The target is the methylated-DNA--protein-cysteine methyltransferase of Ostreibacterium oceani, a DNA repair enzyme, and the binder is a helical miniprotein of 68 residues.

Target sequence, possibly a single domain: MQQSQQQSQANNAIVLKYINTPLGKMIAGATDDGLACLLFTDVAKLNAVLKRIGQHTGTTPLSQPLSQSTSTHHPIIERTEQQLDEYFAGKRTAFDIPLAALGTDFQQASWQYLQSIPYGHTSTYQAQANALNRCKAVRAVANANAKNPIGIIVPCHRVIGSNGKLTGYAGGLDRKAALLELESANQ

Starting binder: QKKEKLKKILKKFEKEFEEILKQGDDNKMFAFLDIFEKFIEENEDDLDDDSEETRKFYELDDEVFYRL

Predicted complex (target, then binder):
């Protein structure tokens, strides 16, 4: 029965891979449960997200953050790379990738709302709070969006201020504007 | 008033954070973050303004999160 224990441990391991995009290098992290992170490598939250995944899986994901590890061939990561290439080419408007983002119940609900915002459309932080039946939770949803571990696919870039201002994005306002422009041009 | 209560609670969280930071214990820091973020989420009605207390709560949340 030695094979069953090793298969169980391998199924929980996180696989990390760098992905190049027109807006910069990203790191994707996947387990057998799904894509757990997709972040630009220069965002401040990167280490915190990777450590949270490592604590959950019982692994040390920062021990191998290279783009060319021998275990970088993960089906979910390969789907992510292909779909991101299609997205940036203007040929994909929706992603079909299983997600396994870690977060509090409120964070999960906030991120689930993001996935309901259609390609090429925007919503507001107030609309997001209202949809959660928490109409006074504007700052709380903005905080949850800032901690989104799966950029682009969970489209926090599609939420803007009620006055139309971009207001914030972990990857930087230039990237937020570029993502919105890409989607507007190809809608 | 609610703002004075929040100010006292913030000082308790700040003190606990500083103690965990001195210890360098990542597991305690993750546990602190979970408790602190749940507090913010449960008290969002009182933390949805531009007051100094509200700003400091979210600044502490960011500081804890980004130091992991």
């Amino acid at each position: 029965m030695q094979q069953s224990q090793q298969q169980s441990q391998a199924n929980n391991a996180i696989v990390l891979k760098y992905i190049n995009t027109p807006l910069g290098k990203m790191i994707a992290g996947a387990t057998d449960d799904g894509l757990a992170c997709l972040l630009f490598t220069d965002v401040a939250k990167l280490n915190a997200v990777l450590k949270r995944i490592g604590q959950h899986t019982g692994t040390t994901p920062l021990s191998q953050p290279l783009s060319q590890s021998t275990s970088t061939h993960h089906p979910i990561i390969e789907r992510t790379e292909q779909q991101l290439d299609e997205y940036f080419a203007g040929k994909r408007t929706a992603f079909d990738i299983p997600l396994a983002a870690l977060g509090t119940d409120f964070q999960q609900a906030s991120w689930q709302y993001l996935q309901s915002i259609p390609y090429g459309h925007t919503s507001t932080y107030q609309a997001q709070a209202n949809a959660l039946n928490r109409c006074k939770a504007v700052r709380a949803v903005a905080n949850a969006n800032a901690k989104n571990p799966i950029g682009i696919i969970v489209p926090c870039h599609r939420v803007i201020g009620s006055n139309g201002k971009l207001t914030g994005y972990a990857g930087g306002l230039d990237r937020k504007a570029a993502l919105l422009e890409l989607e507007s041009a190809n809608q | 008033q609610k703002k004075e209560k929040l100010k006292k609670i913030l000082k308790k969280f700040e003190k606990e954070f500083e103690e965990i930071l001195k210890q360098g214990d990542d597991n305690k820091m993750f546990a602190f973050l979970d408790i602190f973020e749940k507090f913010i989420e449960e008290n969002e009605d009182d933390l949805d303004d531009d007051s100094e207390e509200t700003r400091k709560f979210y600044e502490l949340d960011d500081e804890v999160f980004y130091r992991l």

The site on the target is largely helical and rich in positive charge. It includes a stretch from A44 to Q55, a patch from T104 to Q107, and a run from R134 to K147. The binder meets it with its second and third helices, the loop between them and its tail. All the complexes here are computer models, and every outcome is a prediction drawn from them rather than a measurement.

## Positions 26, 41 and 44

The first mutant combines D26V, E41D and E44I. In the starting binder, D26 forms a salt bridge with target K51, E41 touches target T104, F106 and R134, and E44 pairs with R134 and lies against A137. Can the binder spare two salt bridges?

The mutant is superior by the score, and all three changes are kept. V26 has no steady contact, D41 hydrogen-bonds to target T104 and the backbone of D105 and F106, and I44 packs against F106 and R134. Binder D45 takes over the pairing with R134, which may offset one loss, though no single change can be credited.

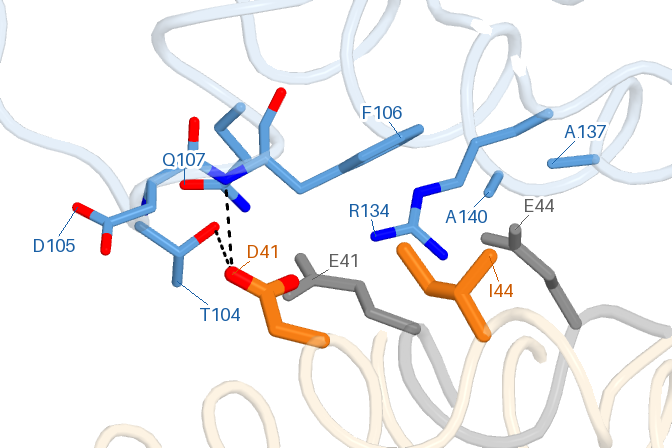
E41D and E44I near target T104, F106 and R134, with old side chains gray, new ones orange and target residues blue. These views use one predicted model apiece and draw its polar contacts as dashes; a bond that most other predictions lack is treated as absent in the text.

## Positions 30, 41 and 49

Binder F30 rests on target K51, R52 and Q55, D41 hydrogen-bonds around T104, and D49 bonds to the backbone of V138 and R139. What comes of F30D, D41I and D49F together?

By the score, this mutant is far inferior to the best design so far and is dropped. The model cannot place it reliably, so there are no new contacts to read. Losing a packing ring and two hydrogen-bonding groups at once may be too disruptive.

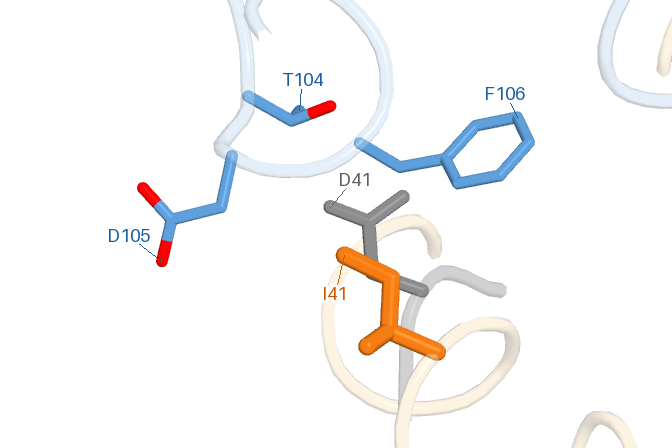
D41I beside target T104, D105 and F106, with the mutant laid onto the earlier design's pose.

## Position 62

On the binder's third helix, D62 hydrogen-bonds to target N143 and pairs with K147. How does the uncharged side chain of D62M compare?

It proves superior by the score, and M62 stays. The methionine lies against target N143 and A146. Binder D61 also engages N143 and K147, so a flexible nonpolar chain may add more here than a second acid.

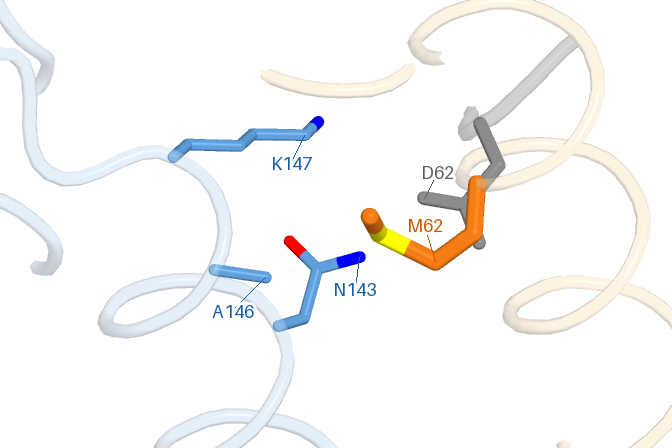
D62M with target N143, A146 and K147.

## Position 30

In the best design so far, binder F30 packs only against target K51. What happens when F30I replaces the ring with a branched chain?

The mutant is far superior by the score and is carried forward. I30 touches target K51, R52 and Q55, and binder L33 now packs against R52. Lysine and arginine have greasy stems beneath their charged tips, and isoleucine probably fits among them more snugly than the ring.

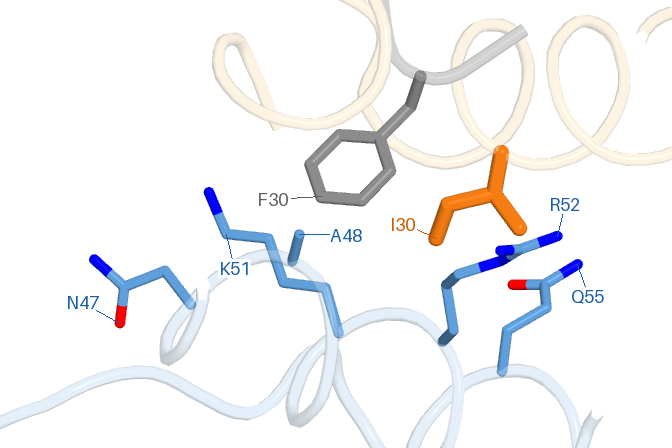
F30I with target K51, R52 and Q55.

## Positions 33, 41 and 66

Binder L33 leans on target R52, D41 bonds to T104 and the F106 backbone, and Y66 covers A44 and K45. How do L33S, D41Y and Y66R fare together?

The result is far inferior by the score, and none is kept. S33 only grazes target K147, R66 only grazes A44, and Y41 packs against F106 without the aspartate's hydrogen bonds. Any of these losses could be responsible.

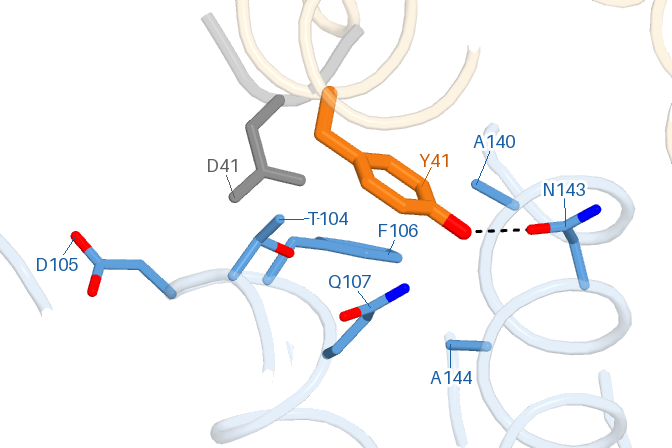
D41Y near target T104, D105 and F106.

## Position 68

The binder's last residue, L68, packs against target A48 and R52 while its backbone hydrogen-bonds to K51. Is there room for L68W?

Tryptophan makes the design far inferior by the score and is discarded. W68 loses the packing, and its backbone bonds to target N47 instead. The large ring is probably a poor fit for the space that leucine occupies.

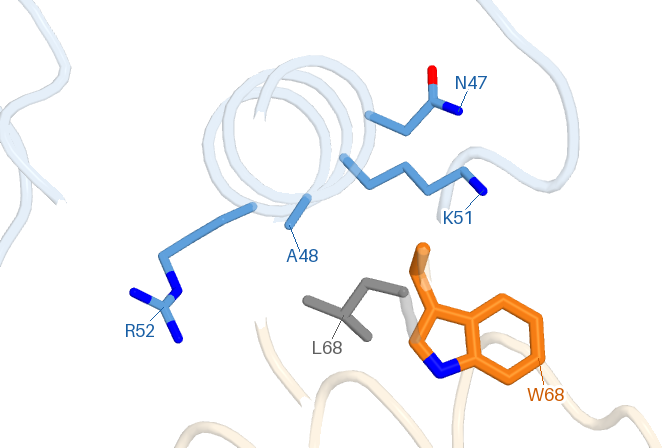
L68W with target N47, A48, K51 and R52.

## Position 33

L33T puts a smaller, partly polar residue where the binder's leucine lies against target R52. Does that suit the arginine?

This mutant is inferior by the score, so leucine remains. T33 makes only marginal contact with R52, presumably because it is too short to reach the arginine's stem.

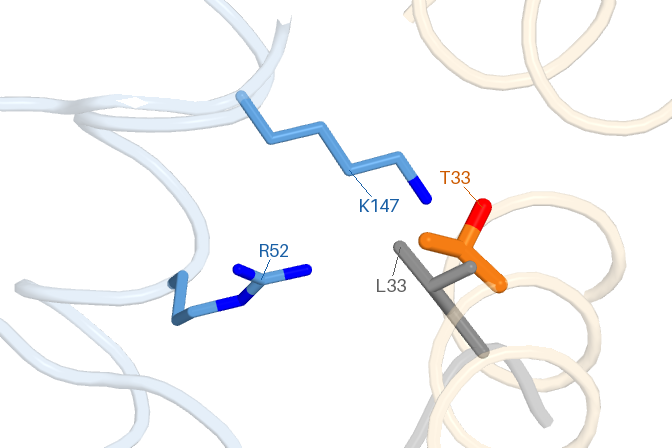
L33T beside target R52 and K147.

## Positions 30, 48 and 68

Binder I30 spans target K51, R52 and Q55, D48 touches K136, and L68 sits against A48 and R52. Where do I30M, D48N and L68N leave the design?

They leave it far inferior by the score and are set aside. N48 still touches target K136, but M30 reaches only K51, and N68 merely brushes A44, N47 and A48. Thinner packing along this target helix is a plausible cause, although the lost charge at binder position 48 could contribute.

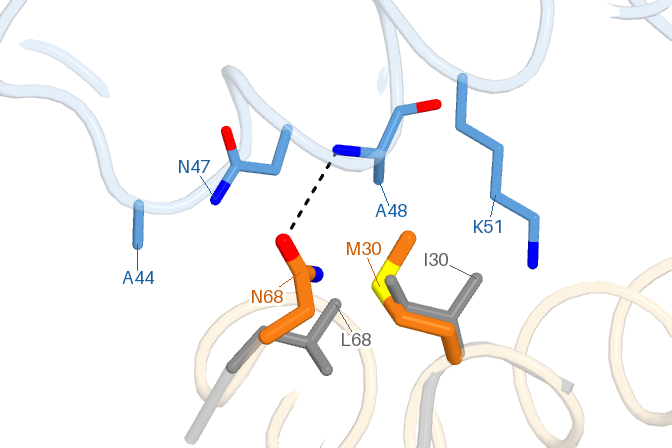
I30M and L68N near target A44, N47, A48 and K51, with the old binder laid onto the new pose.

## Positions 27, 30 and 34

N27S, I30V and D34S each shorten a binder side chain. N27 grazes target Q55, I30 packs against K51, R52 and Q55, and D34 forms a salt bridge with R52. What does the trimming do?

The mutant comes out inferior by the score and is not adopted. Neither serine holds a steady contact, V30 hardly reaches target K51 and Q55, and binder L33 comes away from R52. A looser hold on that arginine may explain the decline.

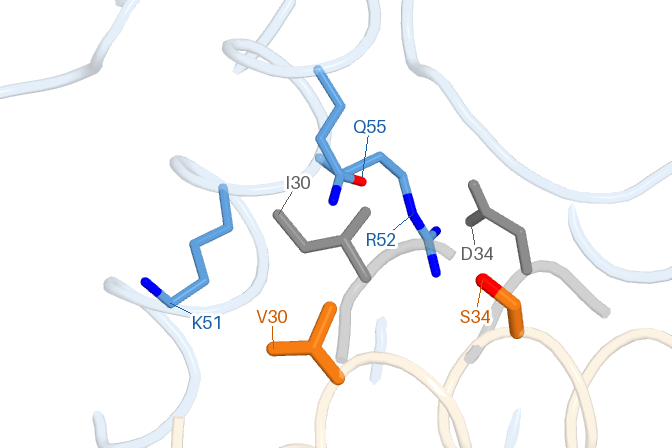
I30V and D34S with target K51, R52 and Q55.

## Positions 6, 61 and 68

Binder L6 has no steady target contact, D61 bonds to target N143 and pairs with K147, and L68 packs against A48 and R52. What is the net effect of L6K, D61S and L68I?

The two designs are about level by the score, so the best design so far stands. K6 stays out of the interface, S61 hydrogen-bonds to target K147, and I68 packs against A48 and K51 while keeping the backbone bond to K51. The changes may each be mild, or their effects may cancel.

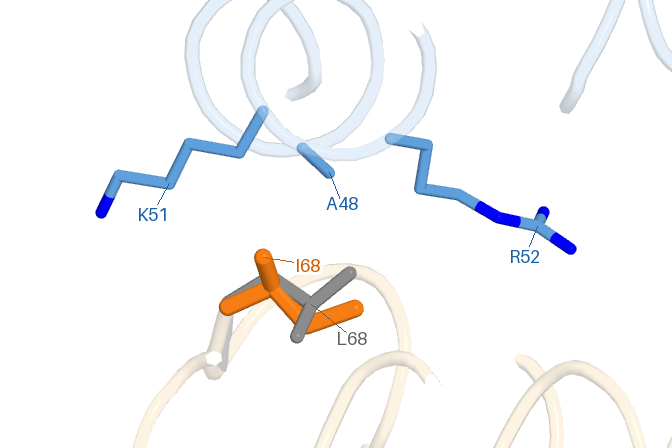
L68I with target A48, K51 and R52.

## Position 34

D34S now comes alone, removing the binder aspartate that pairs with target R52. Does it matter, when binder E37 pairs with the same arginine?

By the score the mutant is inferior, and D34 is retained. S34 finds no lasting partner, and binder L33 again loses its packing against R52. The salt bridge may help hold the arginine where the leucine can reach it.

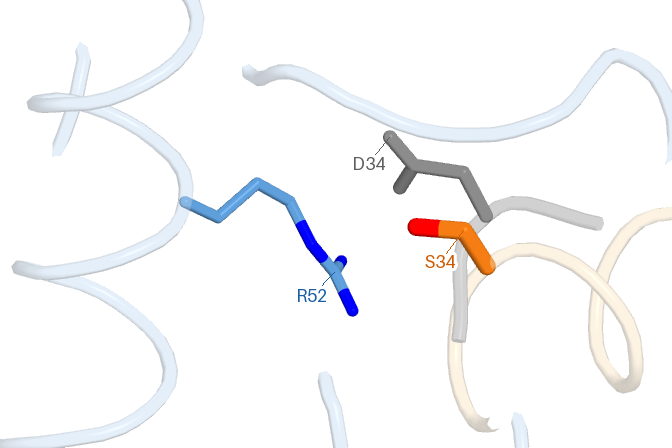
D34S beside target R52.

## Positions 33, 41 and 61

L33I, D41N and D61N all roughly preserve size. Binder L33 touches target R52, D41 bonds to T104 and the F106 backbone, and D61 engages N143 and K147. Are such near matches interchangeable?

Together they are far inferior by the score, and all are dropped. I33 scarcely meets target R52. N41 keeps backbone bonds but loses the hydrogen bond to T104, and N61 bonds to N143 and K147 without a salt bridge. Both the leucine's shape and the negative charges may matter on this basic surface.

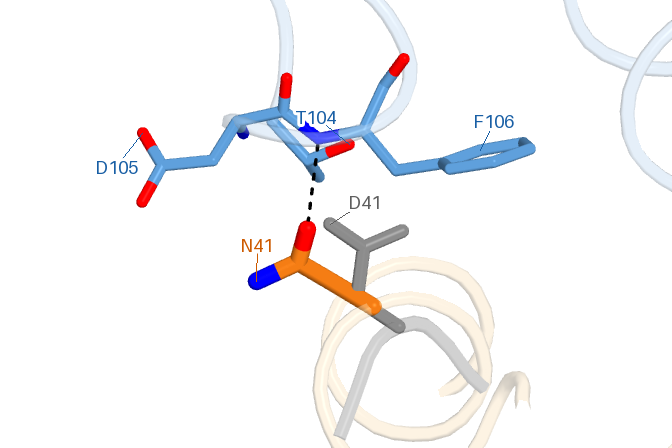
D41N with target T104, D105 and F106.

## Positions 2, 59 and 68

Binder K2 and E59 have no steady target contacts, while L68 lies against target A48 and R52. How does L68I do in the company of K2V and E59D?

This combination is superior by the score, and all three changes are carried forward. V2 and D59 make no steady contact, and I68 again packs against target A48 and K51. Binder D48 moves from target K136 to a salt bridge with R134 and a backbone bond with A137. That shift may help, but the contacts do not reveal which change matters, and L68I was also part of a tie.

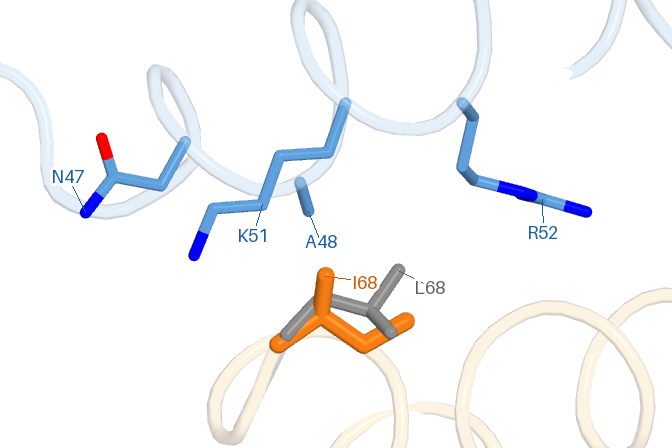
L68I among target N47, A48, K51 and R52.

## Position 37

Binder E37 forms salt bridges with both R52 and K147 of the target. Can the aromatic ring of E37Y take its place?

The tyrosine mutant is far inferior by the score, so glutamate stays. Y37 packs against target R52, Q107 and K147, but both salt bridges vanish, as does the one between binder D48 and target R134. A spot between two positive groups appears to need an acid more than extra packing.

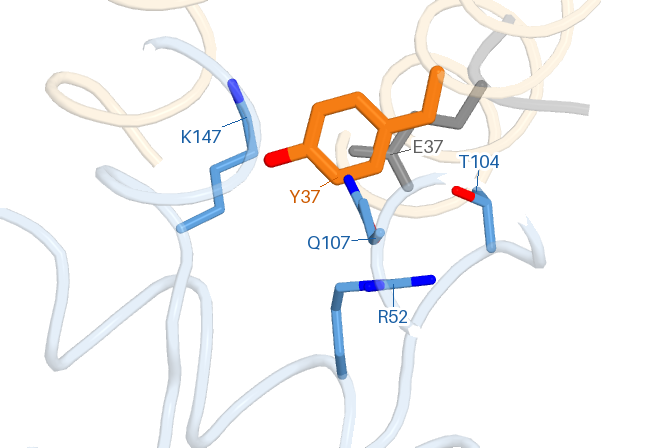
E37Y with target R52, Q107 and K147.

## Position 49

In the binder's loop, D49 rests against target K136. What follows when D49P stiffens the backbone here?

The design becomes inferior by the score, and the change is left behind. P49 still touches K136, but neighboring binder D48 loses its salt bridge to target R134. Proline may restrict the loop's shape, and it also removes a negative charge near basic residues.

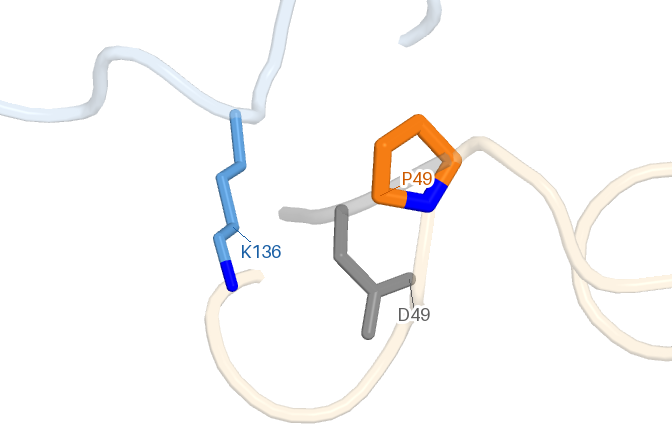
D49P beside target K136.

## Positions 30, 48 and 55

Binder I30 packs against target K51, R52 and Q55, D48 holds R134 and the A137 backbone, and R55 lies against R139. How does the complex respond to I30A, D48I and R55A?

The mutant is far inferior by the score and is discarded. Neither alanine keeps a steady contact, and I48 packs against target R139. The binder shifts position, and its L33, D34 and E37 all lose hold of target R52. Removing anchors at separate parts of the site probably lets it slide.

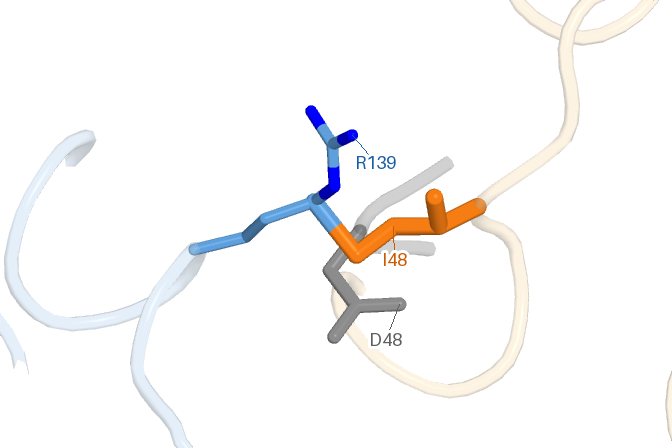
D48I near target R139, with the old binder laid onto the new pose.

## What this target wants

The best design overall carries K2V, D26V, F30I, E41D, E44I, E59D, D62M and L68I. It is far superior to the start by the score, and its interface is predicted with confidence.

Its sequence: QVKEKLKKILKKFEKEFEEILKQGDVNKMIAFLDIFEKFIDENIDDLDDDSEETRKFYDLDMEVFYRI

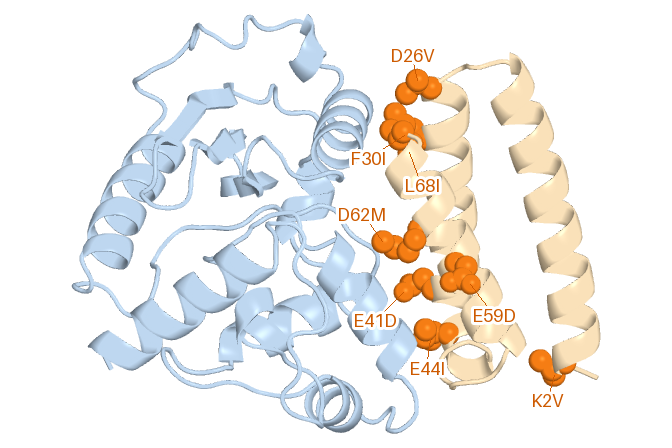
The whole final complex, with the target pale blue, the binder pale orange and side chains that differ from the start as orange spheres.

The predictions favor a binder that surrounds target R52, using isoleucine at position 30 and leucine at 33 for packing, and acids at 34 and 37 for salt bridges, with E37 also reaching target K147. Each of these positions has support from a single change. So does methionine at 62, which ends up against K147, and the tail does well with leucine or isoleucine at 68 against target A48.

Less cleanly tested are binder D41 at target T104, I44 against F106, D45 and D48 at R134, and D61 at N143 and K147. Binder Y58 packs around target R139 and N143, and F65 and Y66 around K45, without having been varied alone.

The predictions argue against aromatic rings at binder positions 30, 37 and 68, short side chains at 33 and 34, and proline at 49. Overall, they favor acids at the tips of the target's arginines and lysines, with medium-sized nonpolar chains along the stems.